# Side-chain choices in a minibinder for a Panacea domain protein

The target is the antitoxin SocA-like Panacea domain-containing protein from Barnesiella.

Target sequence: MIGIVEKTQKKIKAFDYMLQLFEEWRDDHKTIKGKPLSKLTALKLLFLTAAPKKDKGDDLLDIFDNFYAMPYGPVESDVYNVIQANTLPSYVSEYKIIKRREGGEDNSSEYAGSEFENIRNAVNALRAENEKLIELNAFDLVAITHRWDSWNRAMDFAEFMGQLSAKMPKDSIRKDSNKRFSLTD

Starting minibinder sequence: SDDDVLYFFHELMFKLAATGTHEPLGFKLAKLFYAFLASKDPKKRIAYMRKMIPVLEEIKKTSIFDKAIDELIAEVKKALKEAIKEDKRQ

The two are predicted to dock like this:
């Protein structure tokens, strides 16, 4: 079993690489090219990227294993804390946005190995589900995540317990019978 | 702007959830917030924003997050003022 330190480091690097892939995706879309990436948008895109698409065996939930349902959609709490602590290798959080560090180290060799190929595959699979997803604002992304049975079930439990959040079990996300990647369908 | 209101709302909800404080009022606030966002009727949007403020003030009475609450109240009041101006123009 991977140790907690190794697992946390892998999660940080995986999300750092995922942000670079989101920037590449955004660069292909003139309506948002060059616009700041919001913290909330990045967190929702993380859920949709990590969750299974049409193939339930190809997800990132062994890496991103700490999703909580909250009123504003699923949040990976470890990633949220890393963003708030400004410990991402290539990015800084400033208020509501995430932007690339000036003079940051070149991490391309660390991400070029097969270890992170599954991150690129997951982002590409999300693009295949909905190429225009990257153009949606945070409100729309939250609305998409609210359609997931795994989120609704966890939120119902949280509300019954008088809480604002509840853990979304990995198996609940994997077995979700209402996976959605668009506002309508 | 709606983006600023959403950001400060998100930050407050995370703080309340992480500390387990004021969660029933936090839920009431969240329901009002999403009703506001889903509504296209200017008068309903105004009504929802008006209802958020007393809920926020109630949380503030005993919350350690008074600065975050004040920031959200300020953004809601700003959005409310603009919405009232626009509604009167019609």

All structures and binding effects described here are computed, not measured.

## 1. F14A+L16G

The starting design is the first incumbent, the best design so far. In its helix 1, F14 rests against target M70 and Y80, and L16 against target L164. Is F14A+L16G predicted to be beneficial, detrimental or neutral?

Strongly detrimental. The variant has no reliably modelled bound position, and the incumbent stays. Stripping away hydrophobic side chains probably costs packing, though the loss cannot be assigned to either substitution.

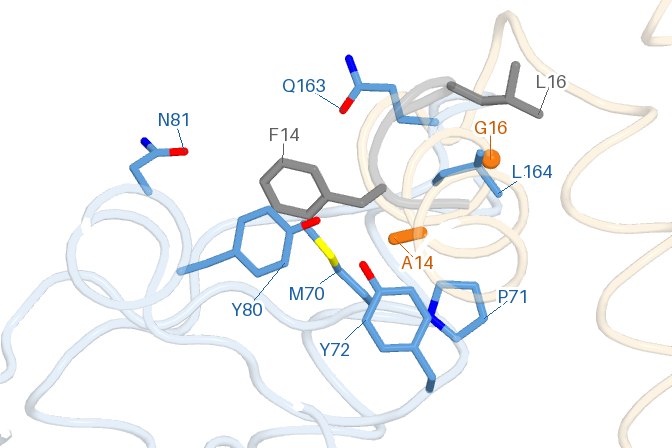
F14A+L16G overlaid on the incumbent's pose, with old side chains in gray, new ones in orange and target residues, including M70, Y80 and L164, in blue. Dashes in these pictures mark polar contacts in a single prediction; the text counts only contacts that most of the models share.

## 2. D4E

Binder D4, early in helix 1, forms a salt bridge with target K96. Could you say whether D4E is a favourable change for predicted binding?

It is neutral, so D4 stays. The longer glutamate keeps the salt bridge, packs against target K96 and hydrogen-bonds to target Y95. Elsewhere, binder F9 meets target P71 and binder F36 meets target F139. These additions bring no clear gain, suggesting that either acid serves here.

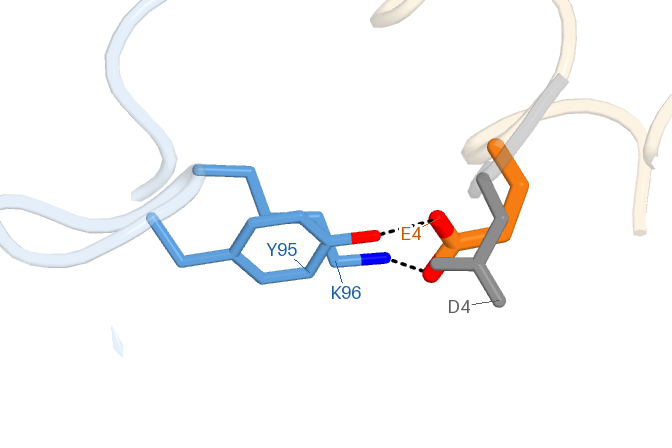
D4E beside target Y95 and K96.

## 3. L16Y

L16, in the binder's helix 1, lies against target L164. Is the binder expected to bind better with L16Y?

No, far worse. No dependable bound arrangement emerges, and leucine is retained. Two leucines make a compact nonpolar contact, which may have no room for tyrosine's rigid ring and polar hydroxyl.

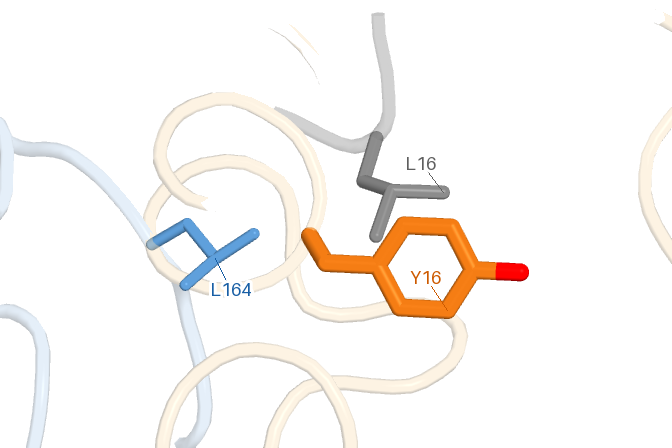
L16Y placed on the incumbent's pose, next to target L164.

## 4. E11R

Binder E11, midway along helix 1, hydrogen-bonds to target Y80. Would predicted binding be better or worse after E11R?

Much worse, with no trustworthy model of the complex, so E11 remains. A carboxylate readily accepts a hydrogen bond from a tyrosine hydroxyl. Arginine is longer, positively charged and a donor, so it probably cannot fill the same role.

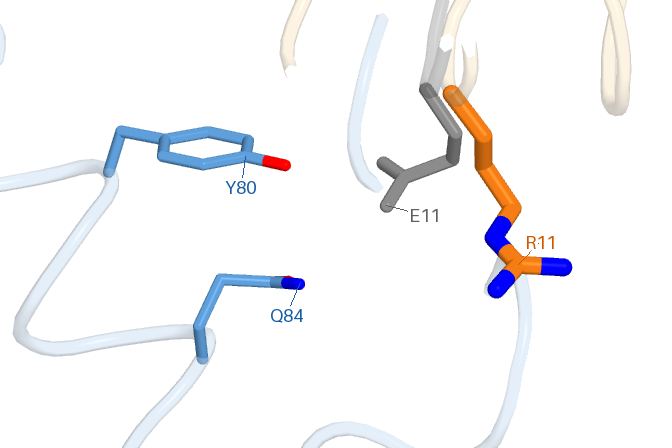
E11R overlaid on the incumbent's pose, near target Y80 and Q84.

## 5. E11F+A17Y

In the binder's helix 1, E11 hydrogen-bonds to target Y80, while A17 only grazes target M70, L164 and S165. Which word fits the computed effect of E11F+A17Y: beneficial, detrimental or neutral?

Detrimental, by a wide margin. The binder's placement becomes uncertain, and neither substitution is kept. Phenylalanine cannot make glutamate's hydrogen bond, and tyrosine may crowd the space around position 17. Either or both could be responsible.

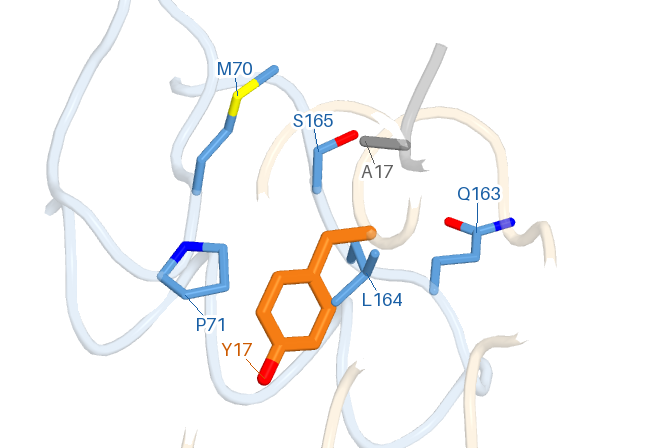
A17Y on the incumbent's pose, with target M70, L164 and S165 among its neighbours.

## 6. F27I

F27, in the binder's helix 2, packs against target M155, E159, Q163 and L164. Would you expect F27I to favour binding?

The predicted effect is neither favourable nor harmful, and the incumbent keeps F27. Isoleucine touches target G162 and Q163, giving up the ring's other contacts. This patch apparently accepts a smaller hydrophobic side chain.

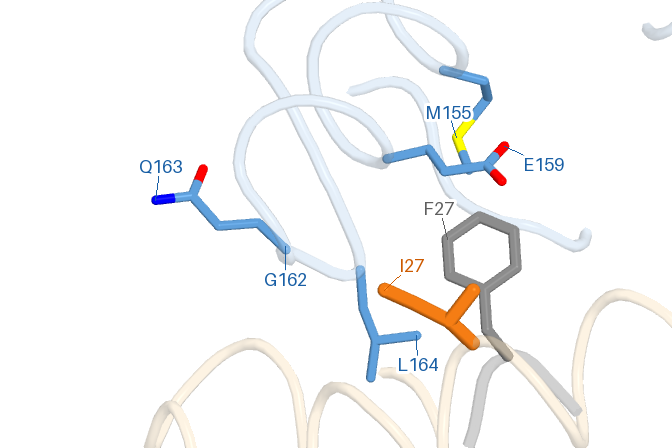
F27I among target M155, E159, G162, Q163 and L164.

## 7. L6W

Binder L6, in helix 1, sits against target L40 and F139. Does the binder bind better in the prediction with L6W?

No, much worse, and L6 stays. The modelled complex is too uncertain to read new contacts from. Tryptophan is also hydrophobic, so the likely problem is fitting its broad ring system into a space suited to leucine.

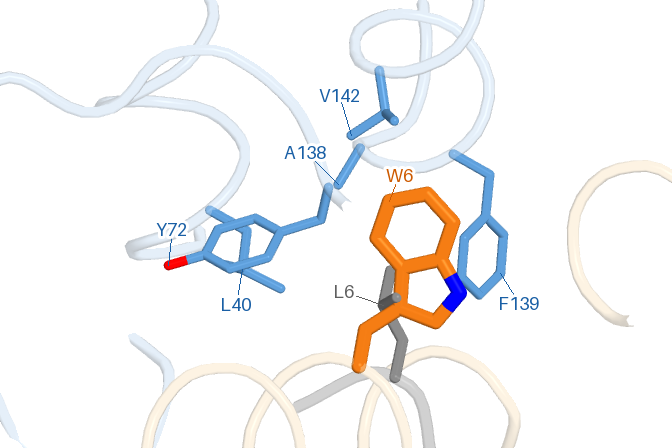
L6W with target L40, Y72, A138, F139 and V142.

## 8. H10D+F27D

Binder H10, in helix 1, contacts target L40, Y72 and Y80. Binder F27, in helix 2, contacts target M155, E159, Q163 and L164. Would modelled binding be better or worse after H10D+F27D?

Far worse. No convincing bound position is found, and the incumbent is unchanged. Each ring gives way to a short, charged side chain that is costly to bury, and binder D27 might also repel target E159. The trial does not separate these possible causes.

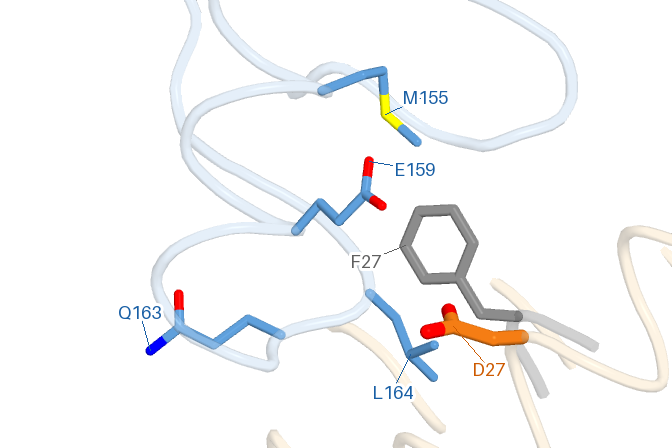
F27D near target M155, E159, Q163 and L164.

## 9. F27Y

The ring of binder F27 lies across target M155, E159, Q163 and L164, and F27Y adds a hydroxyl to it. Is the predicted effect beneficial, detrimental or neutral?

Neutral, so F27 stays. Tyrosine hydrogen-bonds to target E159 and packs against that residue and L164, but no longer against M155 or Q163. The new bond may simply offset the lost packing.

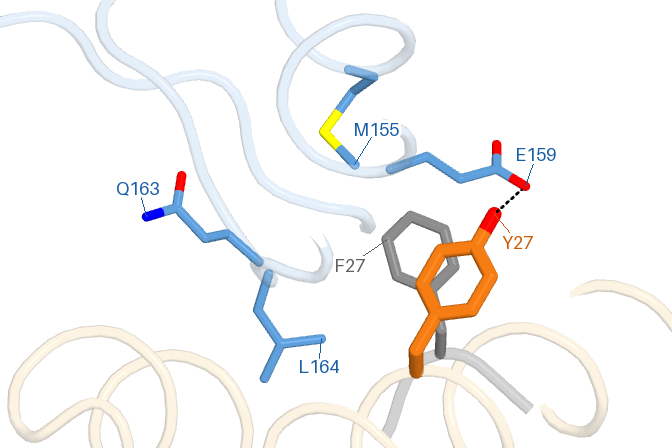
F27Y beside target M155, E159, Q163 and L164.

## 10. F9L

F9, in the binder's helix 1, has no consistent contact with the target. Could you say whether F9L favours predicted binding?

Yes, it is favourable, and the variant becomes the incumbent. Binder L9 packs against target Y72. Elsewhere, binder Y7 gains contact with target K39, while binder Y34 loses contact with target P71. The smaller, branched leucine may settle against the target's tyrosine ring more easily than phenylalanine can.

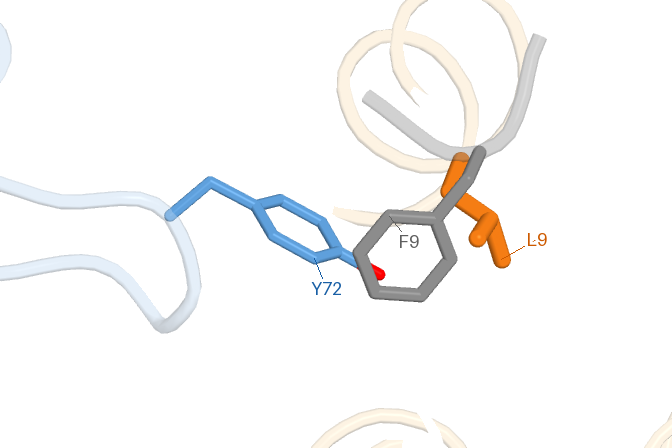
F9L next to target Y72.

## 11. F14M

The incumbent now carries F9L, and its helix 1 residue F14 rests on target M70 and Y80. Is it predicted to bind better with F14M?

Yes, better, and F14M is carried forward. Methionine keeps those contacts and also reaches target V75. Binder A17 now packs against target M70, although binder Y7 loses its contact with target K39. A flexible hydrophobic chain plausibly follows this surface more closely than a flat ring does.

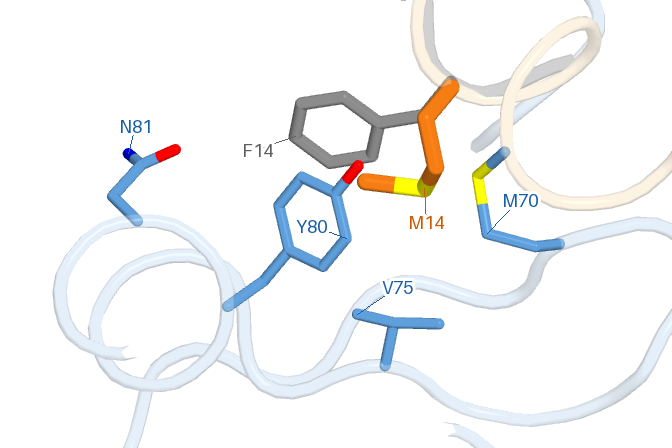
F14M with target M70, V75, Y80 and N81.

## 12. E11Y

In the F9L+F14M incumbent, E11 of helix 1 hydrogen-bonds to target Y80 and Q84. Would you expect better or worse binding after E11Y?

Far worse in the prediction, which gives no reliable placement for the binder. E11 is retained. Tyrosine can form hydrogen bonds, but its bulk and reach differ from glutamate's. Together with the arginine and phenylalanine variants, this suggests that the site prefers a carboxylate's shape and chemistry.

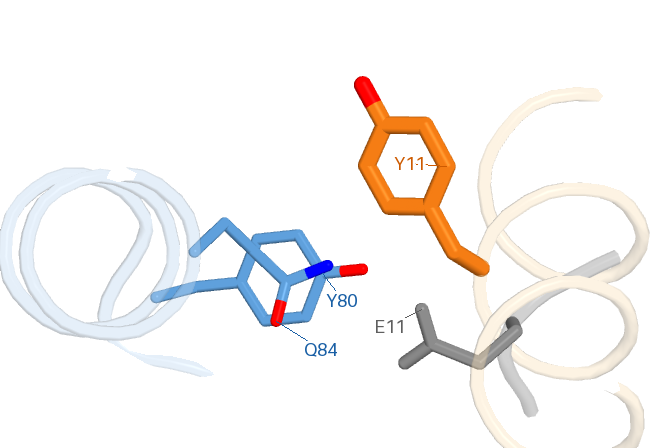
E11Y superimposed on the incumbent's pose, beside target Y80 and Q84.

## 13. F27Y

With F9L+F14M in place, binder F27 in helix 2 still contacts target M155, E159, Q163 and L164. Is F27Y computed to be beneficial, detrimental or neutral in this setting?

Detrimental, so F27 stays. Tyrosine keeps the same packing partners and hydrogen-bonds to the backbone of target E159 and Q163, while binder Y7 regains target K39. These contacts do not explain the decline. The same substitution is neutral in trial 9, so its effect seems to depend on the rest of the binder.

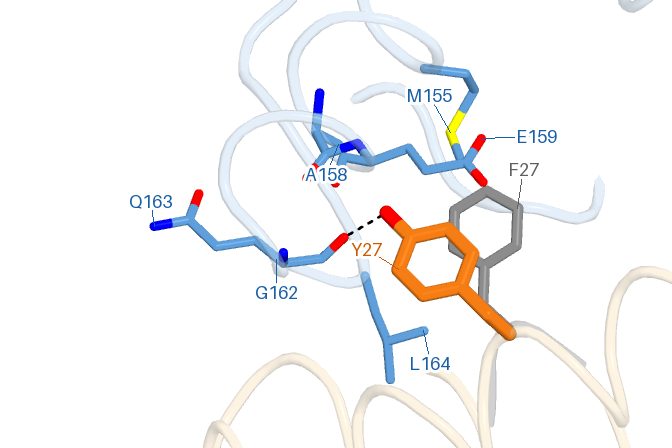
F27Y among target M155, A158, E159, G162, Q163 and L164.

## 14. L6S+A17W

In the incumbent's helix 1, L6 nestles among target L40, Y72, A138 and F139, and A17 touches target M70. Is L6S+A17W a favourable change for modelled binding?

No, it is highly unfavourable. The bound arrangement is unreliable, and the pair is dropped. Serine probably leaves a hydrophobic patch unfilled, while tryptophan may be too large for position 17. Neither effect is tested alone.

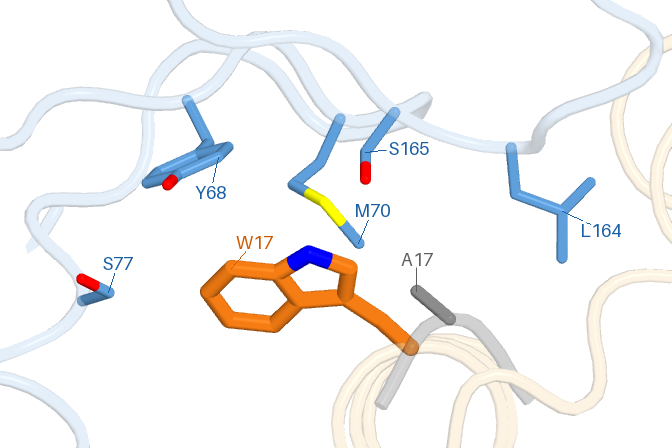
A17W near target Y68, M70, S77, L164 and S165.

## 15. E23V+F33G

In the binder's helix 2, E23 lies against target Q163 and L164 and hydrogen-bonds to the latter's backbone. Binder F33, in the same helix, only brushes target Y72. Does predicted binding improve with E23V+F33G?

Yes, greatly, and both substitutions enter the incumbent. Valine gives up the hydrogen bond but packs against target G162, Q163 and L164, while glycine makes only marginal contact with target Y72. New packing also joins binder Y7 to target K39, binder E11 to target Y80, and binder M13 to target P71.

Valine may suit the target loop better than a charged side chain, and removing the ring at position 33 may let the helices settle differently. Because the substitutions come together, neither can take the credit alone.

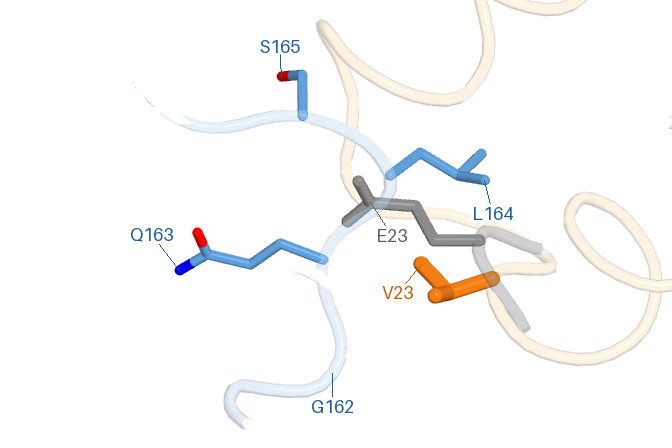
E23V beside target G162, Q163, L164 and S165.

## 16. P24K

Binder P24, near the start of helix 2, makes no sustained contact with the target. Would computed binding be better or worse after P24K?

Neither, it should be similar, and the incumbent keeps P24. Lysine finds no lasting partner on the target either, which probably explains why so different a side chain matters so little.

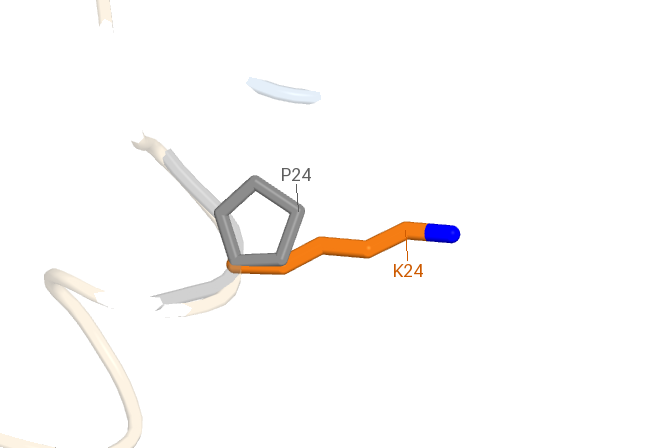
P24K, with no target residue close enough to be drawn.

## What this target wants from a binder

The best design of the series carries F9L+F14M+E23V+F33G. It ranks far above the start in predicted binding, and its interface is modelled with confidence.

Final sequence: SDDDVLYFLHELMMKLAATGTHVPLGFKLAKLGYAFLASKDPKKRIAYMRKMIPVLEEIKKTSIFDKAIDELIAEVKKALKEAIKEDKRQ

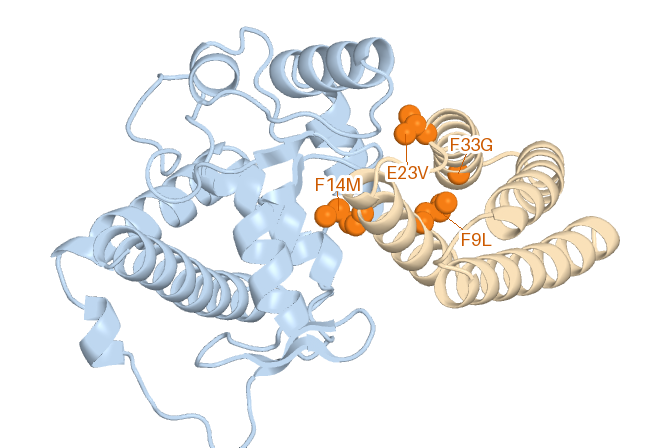
The whole final complex, with the target in pale blue, the binder in pale orange and the side chains that differ from the start as orange spheres.

The predictions favour a largely hydrophobic face on helix 1, with medium-sized side chains at key positions. Binder L6 covers target L40, Y72, A138 and F139, and binder L9 meets target Y72. Flexible binder M14 spans target M70, V75 and Y80, while binder M13, L16 and the small A17 gather around target L164.

Among the polar positions, the predictions favour glutamate at binder position 11, bonded to target Y80 and Q84, and accept either acid at position 4, opposite target K96. Binder Y7 bonds to target K39 and the backbone of target Y95, and binder K31 pairs with target E159, though neither position is varied.

On helix 2, the preferred combination is valine at position 23, against the target's G162 to L164 loop, together with glycine at 33. Phenylalanine suits position 27, where isoleucine does about as well in the starting design and tyrosine is neutral or worse depending on the background. Binder Y34, L37 and A38, also unvaried, cover target F139.

The predictions argue against tryptophan at binder position 6, arginine or tyrosine at 11, and tyrosine at 16. They also disfavour F14A+L16G, E11F+A17Y, H10D+F27D and L6S+A17W, with the evidence applying to each pair as a whole. Overall, they favour side chains that fit the target's surface over those that merely add bulk or hydrogen bonds.